Researcher: The target is an NADH dehydrogenase, or possibly one domain of it, from unclassified Candidatus Gracilibacteria: MQKIIKVCTGKRCSEKFSGYIIKRLEADKKFYHYDENIKIEPSACMGRCENGPNVNFDDEVIGQQNPIKSSEILRKKIEEWKKSN

The starting binder is a nanobody: QVQLVESGGGLVQAGGSLRLSCAASGRDVDDYQYGWFRQAPGKERDIVAAISSSGRSTYYADSVKGRFTISRDNAKNTVYLQMNSLKPEDTAVYYCNALRLYSDDQEPIISWGQGTQVTVSS

Predicted starting complex, target first:
């Protein structure tokens, strides 16, 4: 089952470099050989833009993200998801 | 699309300073956010610093905070990376990147420069 990661691309989140978060996560999913299991999508504002950039890691929205923080979370999520399957 | 030309790289002694420049040309250059990335031999290309399209927001990797400063001059369509207190581990090819988002469901538009070598000797 494919996991959906949504990265807020609303104006405020984009101003804080959510586009670079998307780029980093696209590279990470290929690096971890999990490319077909994850879809990364831009998303409209998630309602907490002052605490952005916001990223929804399938079932968990986490704020104040940057490319490095999001990459570490994705690594941990991939480890968890591989164990659940 | 935008075209990016980096300059300002070179050889410098540890503790020294360099200023990198990234000249942007093309359509809608003011609408892009810009970043500096670097790639050391045998390593992945990693983000170093970024500046928003408005210039109001910046990001720095922890390894360069307090030493590097990103800035932009919209009148000249140029982005700068001031690098102070340089260390041998800063040795890398430095790349300028431009990124733009048009809408909620579009992939980012990304352009890369060709890179400029920075070598920090001890």
């Amino acid at each position: 089952m494919q996991k959906i990661i949504k990265v807020c691309t609303g104006k405020r989140c984009s101003e804080k470099f959510s586009g670079y978060i998307i780029k980093r996560l696209e590279a990470d999913k290929k690096f971890y050989h999990y490319d077909e299991n994850i879809k990364i999508e831009p998303s409209a504002c998630m309602g907490r833009c002052e605490n952005g950039p916001n990223v929804n890691f399938d079932d968990e929205v986490i704020g104040q993200q940057n490319p490095i923080k999001s990459s570490e979370i994705l690594r941990k999520k991939i480890e968890e998801w591989k164990k659940s399957n | 699309q935008v075209q990016l030309v980096e300059s300002g790289g070179g050889l410098v002694q540890a503790g020294g300073s360099l200023r990198l420049s990234c000249a942007a040309s093309g359509r809608d250059v003011d609408d892009y956010q810009y970043g500096w990335f670097r790639q050391a031999p045998g390593k992945e290309r990693d983000i170093v610093a970024a500046i928003s399209s408005s210039g109001r927001s910046t990001y720095y990797a922890d390894s360069v905070k307090g030493r590097f400063t990103i800035s932009r001059d919209n009148a000249k369509n140029t982005v700068y990376l001031q690098m102070n207190s340089l260390k041998p581990e800063d040795t890398a090819v430095y790349y300028c990147n431009a990124l733009r988002l048009y809408s909620d469901d579009q992939e980012p538009i990304i352009s890369w420069g060709q890179g400029t070598q920075v070598t920090v000797s001890s």

Numbering runs sequentially along each chain, without an antibody scheme. How does the nanobody sit?

Modeller: Every structure and outcome here is a prediction, with no measured affinity behind it. The nanobody gathers around the target's helical residues Phe17 and Tyr20. CDR2 covers Phe17 and hydrogen-bonds to the target's Glu15, while framework residues Phe37 and Ile47 lie against Tyr20. CDR3 runs from Tyr20 across the target's Gly19, Ile22, Lys23 and Thr9.

Researcher: What happens with phenylalanine in place of the binder's Asn97 and tyrosine in place of Asp104, both in CDR3?

Modeller: The step is predicted to be damaging, and no reliable binding pose emerges. Asn97 hydrogen-bonds to the target's Tyr20, and phenylalanine's side chain cannot do that. Asp104 rests on the target's Ala44, where a ring needs more room. Either could be responsible.

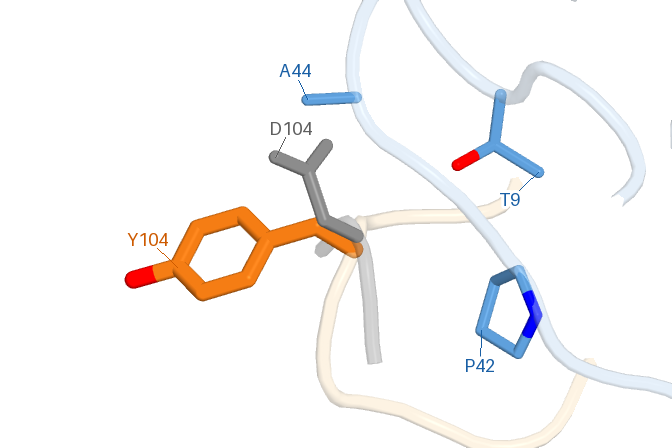
Tyrosine in place of Asp104 near the target's Thr9, Pro42 and Ala44, with old side chains gray, new ones orange and target residues blue. Here and below, any dashes link polar atoms that lie close in one sampled model; a bond that most other predictions lack is treated as absent in the text.

Researcher: Take phenylalanine in place of Tyr34 in CDR1, with threonine in place of Ser54 and histidine in place of Tyr59 in CDR2.

Modeller: That comes out behind in the prediction, with its placement uncertain. Tyr34 only grazes the target, and threonine retains the hydroxyl that Ser54 offers Glu15. Histidine may be too polar to replace Tyr59 against the target's Phe17 and Asn66.

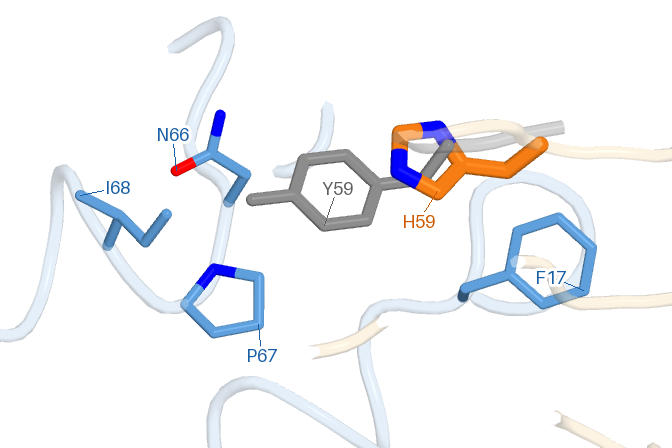
Histidine in place of Tyr59, with the target's Phe17, Asn66, Pro67 and Ile68.

Researcher: And methionine in place of Asn97, with leucine in place of Asp104?

Modeller: By the model, it is less likely to bind, and it finds no convincing pose. Both polar side chains become hydrophobic, which again removes the amide that bonds to the target's Tyr20.

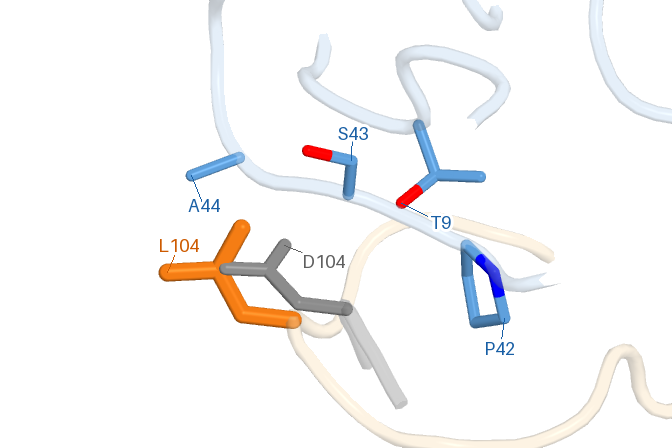
Leucine in place of Asp104, with the target's Thr9, Pro42, Ser43 and Ala44.

Researcher: What about proline in place of Tyr34 and phenylalanine in place of Leu99, in CDR3?

Modeller: The pair is predicted to be damaging, leaving the docking unresolved. Proline could distort the backbone beside Gly35, which hydrogen-bonds to the target's Tyr20. Leu99 lies against Gly19 and Tyr20, where a rigid ring may fit poorly.

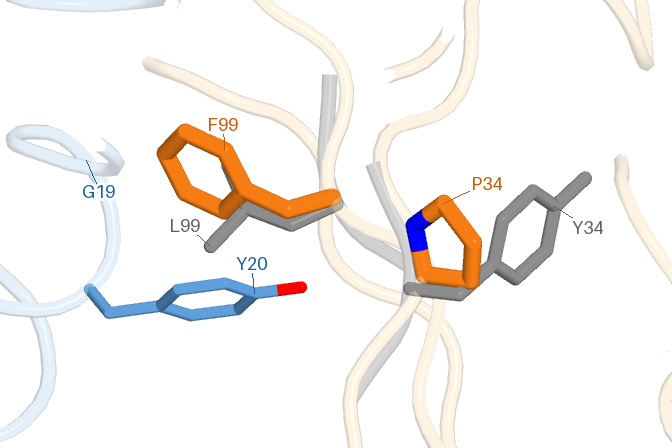
Phenylalanine in place of Leu99 and proline in place of Tyr34, with the target's Gly19 and Tyr20.

Researcher: Suppose we have leucine in place of Gly35 in CDR1 and glycine in place of Arg56 in CDR2.

Modeller: It comes out behind, without a trustworthy pose. Gly35 brings its backbone right up to the target's Tyr20, so a side chain could crowd that ring. Losing Arg56 also removes a positive charge near the target's Glu15, though they hardly meet.

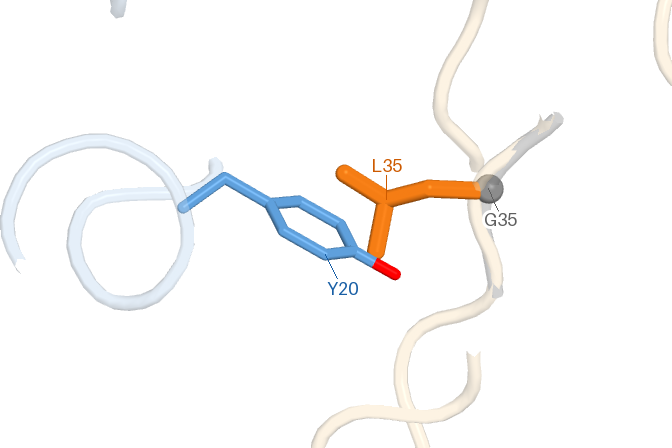
Leucine in place of Gly35 beside the target's Tyr20, overlaid on the incumbent's pose.

Researcher: Within CDR3, consider valine in place of Ala98, tyrosine in place of Leu99 and methionine in place of Glu107.

Modeller: This variant is less likely to bind, by the model, which cannot place it reliably. Removing Glu107 should ease repulsion from the target's Glu26, but the step also adds bulk at Ala98 and Leu99, perhaps too much beside Tyr20.

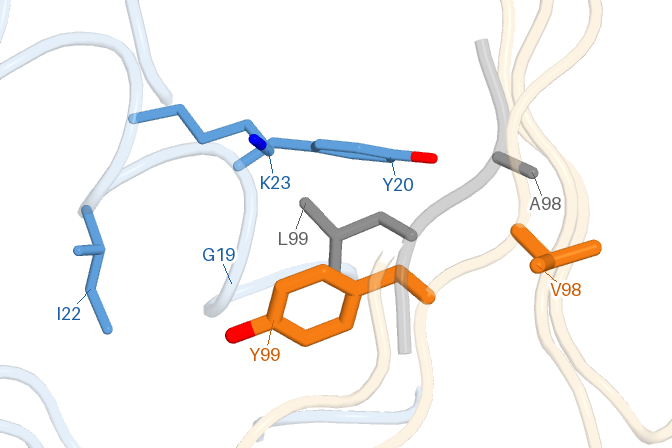
Tyrosine in place of Leu99 and valine in place of Ala98, with the target's Gly19, Tyr20, Ile22 and Lys23.

Researcher: How about glycine in place of Ser57 in CDR2, with phenylalanine in place of both Asn97 and Leu101 in CDR3?

Modeller: Together they are predicted to be damaging, and the complex is poorly defined. Glycine drops the side chain lying against the target's Glu15 and Phe17, and Asn97's amide goes again. The effect of enlarging Leu101, which touches the target's Thr9, cannot be separated out.

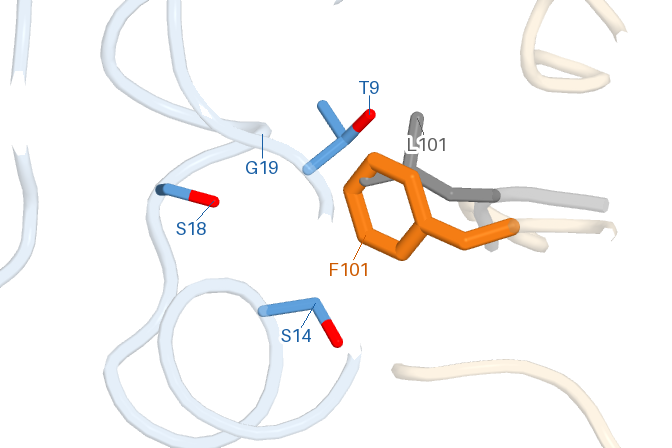
Phenylalanine in place of Leu101, with the target's Thr9, Ser14, Ser18 and Gly19.

Researcher: And lysine in place of Tyr34, with tyrosine in place of Asn97?

Modeller: The prediction puts that behind, with no dependable arrangement. Tyrosine can hydrogen-bond, but its hydroxyl reaches much farther than asparagine's amide and may overshoot the target's Tyr20. Lysine could also disturb the nanobody's own packing.

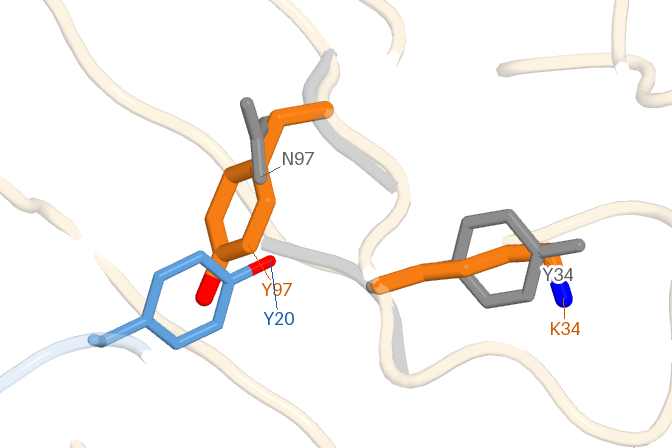
Tyrosine in place of Asn97 and lysine in place of Tyr34 near the target's Tyr20, overlaid on the incumbent's pose.

Researcher: Take methionine in place of Gln33, tyrosine in place of Ser52 and valine in place of Asp105, one in each CDR.

Modeller: It is predicted to be damaging, and the orientation is uncertain. Gln33 hydrogen-bonds to the backbone of the target's Ser14, and Ser52 to Glu15. Methionine and a bulky tyrosine probably cannot reproduce those bonds. Asp105 only skims the target's Pro42.

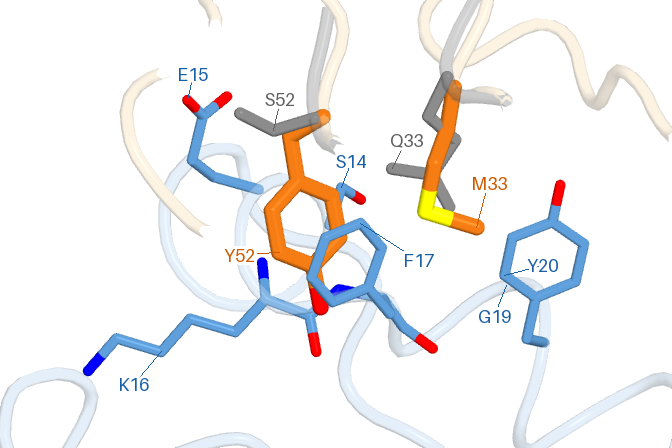
Tyrosine in place of Ser52 and methionine in place of Gln33, overlaid on the incumbent's pose near the target's Ser14, Glu15, Phe17 and Tyr20.

Researcher: What of glutamine in place of Ile51 in CDR2 and tyrosine in place of Pro108 in CDR3?

Modeller: Binding is less likely, by the model, and no clear pose appears. Ile51 scarcely meets the target and may instead support the fold. Pro108 sits against the target's Ile22, where tyrosine could be too large.

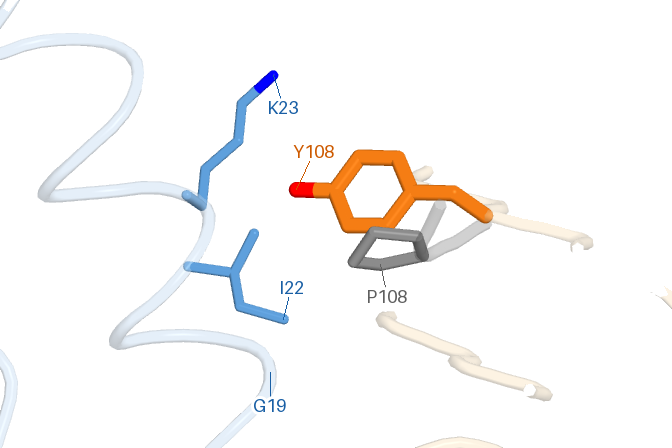
Tyrosine in place of Pro108 near the target's Gly19, Ile22 and Lys23, overlaid on the incumbent's pose.

Researcher: Consider phenylalanine in place of both Tyr59 and Leu101.

Modeller: That comes out far ahead in the prediction and becomes the incumbent. Phe59 keeps the target's Phe17 and Asn66 and adds Pro67 and Ile68, suggesting that this largely hydrophobic patch suits a ring without a hydroxyl. Phe101 extends from Thr9 to the target's Ser14, Gly19 and Ile22. Both broaden the packing, so neither earns sole credit.

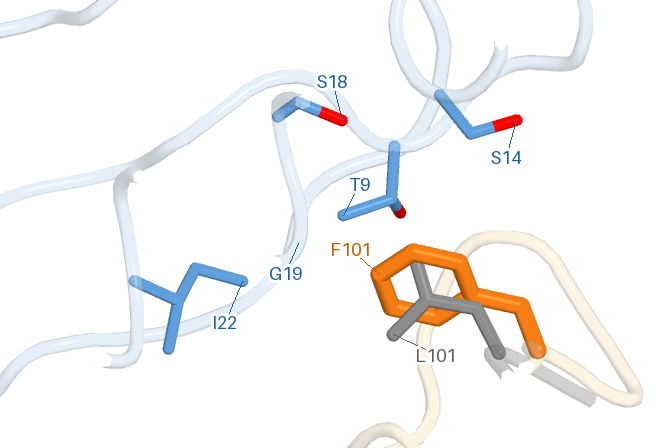
Phenylalanine in place of Leu101, with the target's Thr9, Ser14, Ser18, Gly19 and Ile22.

Researcher: From there, what about glutamine in place of Phe59 and tyrosine in place of Ala98?

Modeller: The step is predicted to be damaging. Gln59 keeps only the target's Phe17, and Tyr98 makes no lasting contact. The binder's Pro108 gains a backbone hydrogen bond to Lys23, but Gln33 loses its bond to Ser14, and some framework packing goes. The hydrophobic patch seems poorly served by a flexible amide.

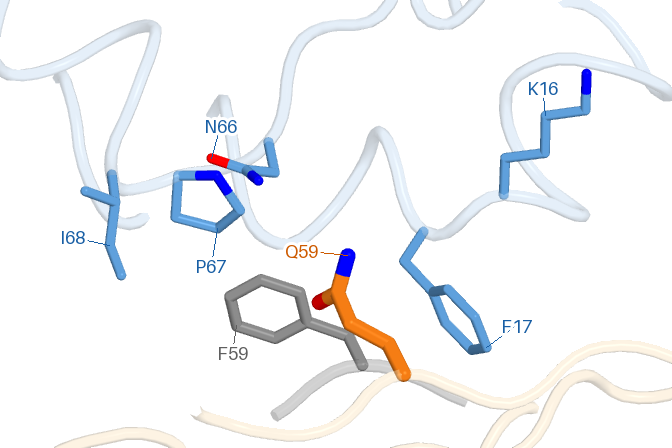
Glutamine in place of Phe59, with the target's Lys16, Phe17, Asn66, Pro67 and Ile68.

Researcher: And tyrosine in place of Ser57, with serine in place of Asp105?

Modeller: This is predicted to be advantageous and takes over as incumbent. Ser57 touches just the target's Phe17 in the previous design, whereas Tyr57 spreads across Glu15, Lys16 and Phe17. Position 105 stays peripheral. The wider coverage plausibly offsets the loss of Ser52's hydrogen bond to Glu15 and Phe101's contact with Ile22.

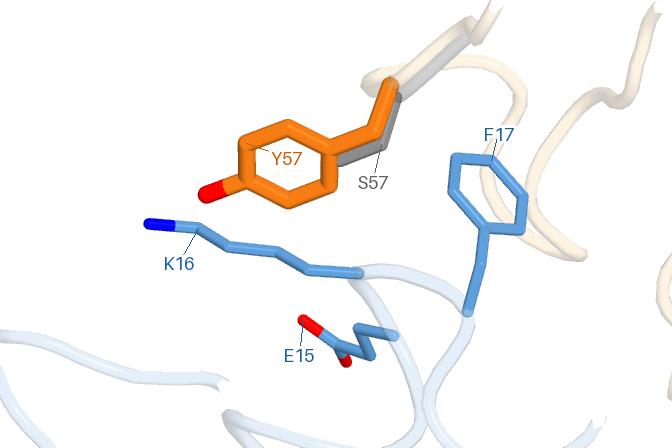
Tyrosine in place of Ser57, with the target's Glu15, Lys16 and Phe17.

Researcher: Suppose threonine in place of Ser52, tyrosine in place of Phe59 and serine in place of Asp104.

Modeller: It falls far behind in the prediction, with no credible pose. Threonine adds a branch beside the target's Phe17, tyrosine returns a hydroxyl near Pro67 and Ile68, and serine alters a residue whose backbone now bonds to Thr9. Such modest changes do not readily explain so large a drop.

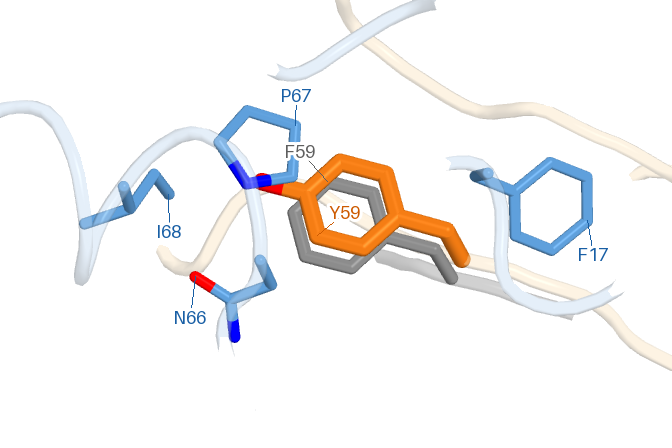
Tyrosine in place of Phe59, with the target's Phe17, Asn66, Pro67 and Ile68.

Researcher: What about tyrosine in place of Thr58 in CDR2, methionine in place of Asn97 and phenylalanine in place of Gln106 in CDR3?

Modeller: By the model, that is much less likely to bind. Met97 lies against the target's Tyr20 and Lys23 but loses the hydrogen bonding to Tyr20. Phe106 gains packing on Pro42, and Tyr58 remains marginal. Extra packing apparently fails to compensate for the lost bonding.

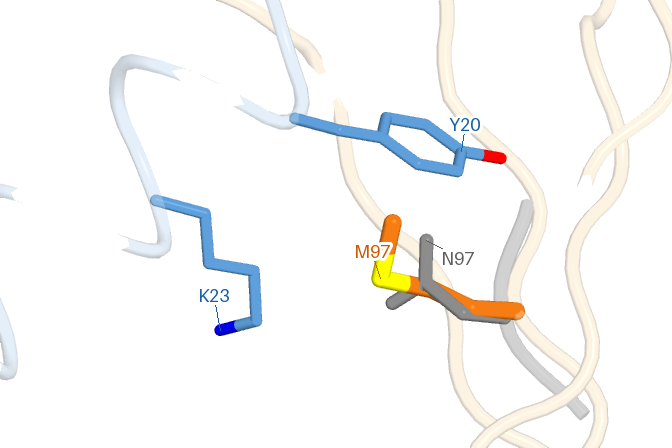
Methionine in place of Asn97, with the target's Tyr20 and Lys23.

Researcher: And aspartate in place of Gly35, with threonine in place of Tyr57?

Modeller: The pair is predicted to be severely damaging, and the binder's position becomes unclear. Aspartate could force a charge against the target's Tyr20, while threonine is probably too short to span Glu15 to Phe17.

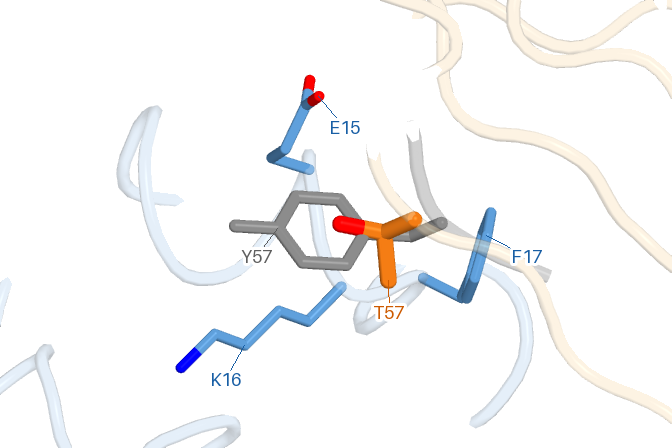
Threonine in place of Tyr57, with the target's Glu15, Lys16 and Phe17.

Researcher: Take tryptophan in place of Tyr57 and leucine in place of Asn97.

Modeller: That comes out far behind. Trp57 covers the same target residues as tyrosine, and the binder's Trp112 gains contact with Lys23. Leu97, like methionine, meets Tyr20 and Lys23 without hydrogen bonding, making it the likelier cause.

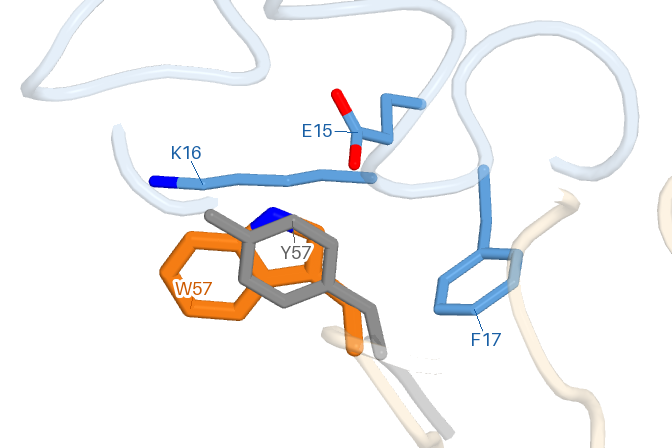
Tryptophan in place of Tyr57, with the target's Glu15, Lys16 and Phe17.

Researcher: How about leucine in place of Phe101, glycine in place of Gln106 and valine in place of Pro108?

Modeller: This is more likely to bind, by the model, and is the new incumbent. Leu101 retains the target's Thr9, Ser14 and Gly19, so the ring appears dispensable. Pro108 has only a glancing contact with Lys23, whereas Val108 packs against Ile22 and Lys23. The binder's Ser103 gains packing and a backbone hydrogen bond at Thr9. Gly106 hardly touches the target but may let the loop settle.

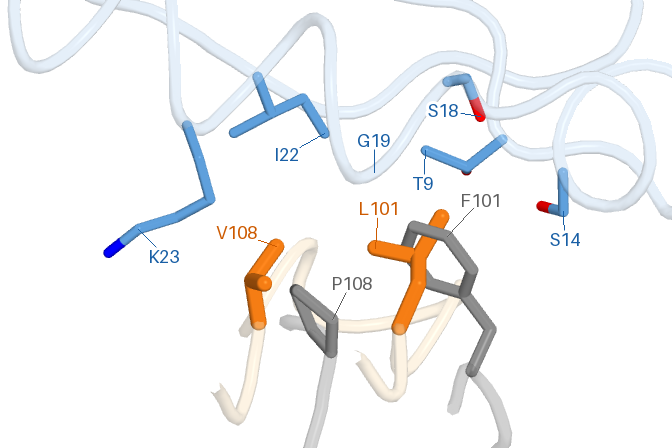
Leucine in place of Phe101 and valine in place of Pro108, with the target's Thr9, Ser14, Gly19, Ile22 and Lys23.

Researcher: And tryptophan in place of Ser52, with glutamine in place of Leu101?

Modeller: The step is predicted to be damaging. Trp52 reaches beyond the target's Phe17 to Ser14 and Glu15, but the binder's Gln33 loses its hold on Ser14 and Phe17, possibly crowded out. Gln101 keeps Thr9 and trades its other packing for a hydrogen bond to Gly19's backbone. Tyr57 gains a bond to Glu15 but leaves Lys16.

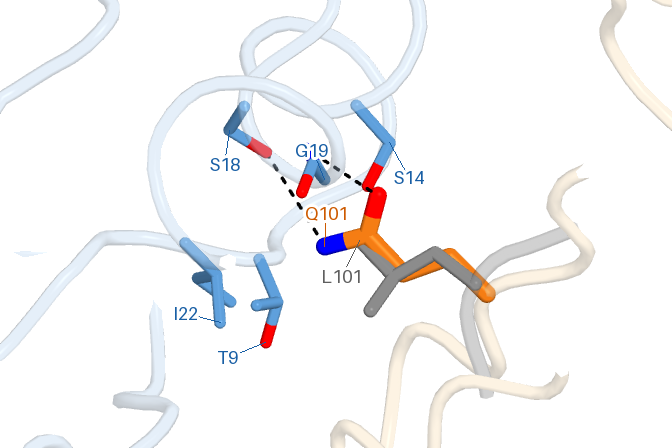
Glutamine in place of Leu101, with the target's Thr9, Ser14, Ser18, Gly19 and Ile22.

Researcher: Which design is best overall?

Modeller: The incumbent, carrying Tyr57, Phe59, Ser105, Gly106 and Val108, comes out far ahead of the start, with a confidently predicted interface: QVQLVESGGGLVQAGGSLRLSCAASGRDVDDYQYGWFRQAPGKERDIVAAISSSGRYTFYADSVKGRFTISRDNAKNTVYLQMNSLKPEDTAVYYCNALRLYSDSGEVIISWGQGTQVTVSS

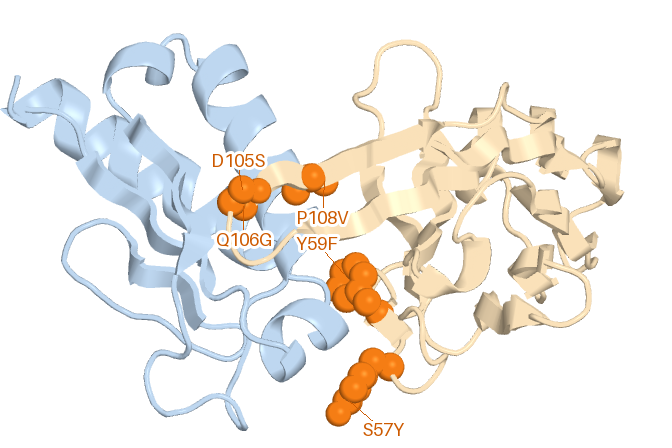
The final complex, with the target pale blue, the binder pale orange and side chains differing from the start as orange spheres.

Researcher: What does this target want from a binder?

Modeller: The predictions favor a close fit around the target's Tyr20, with the binder's Gly35 leaving room, Asn97 hydrogen-bonding, and Phe37, Ile47 and Leu99 packing. Around the target's Phe17, they favor tyrosine at binder position 57, phenylalanine at 59 reaching Pro67 and Ile68, and a small residue at 52 beside the hydrogen-bonding Gln33. In CDR3, leucine or phenylalanine at 101 and valine at 108 suit the surface formed by Thr9, Gly19, Ile22 and Lys23. The binder's Glu44 and Arg56 add salt bridges to the target's Arg24 and Glu15.

The predictions disfavor a side chain at 35, hydrophobic or aromatic replacements for Asn97, rings at 52 or 99, and polar replacements for Phe59. Every step combines substitutions, so these preferences remain inferences.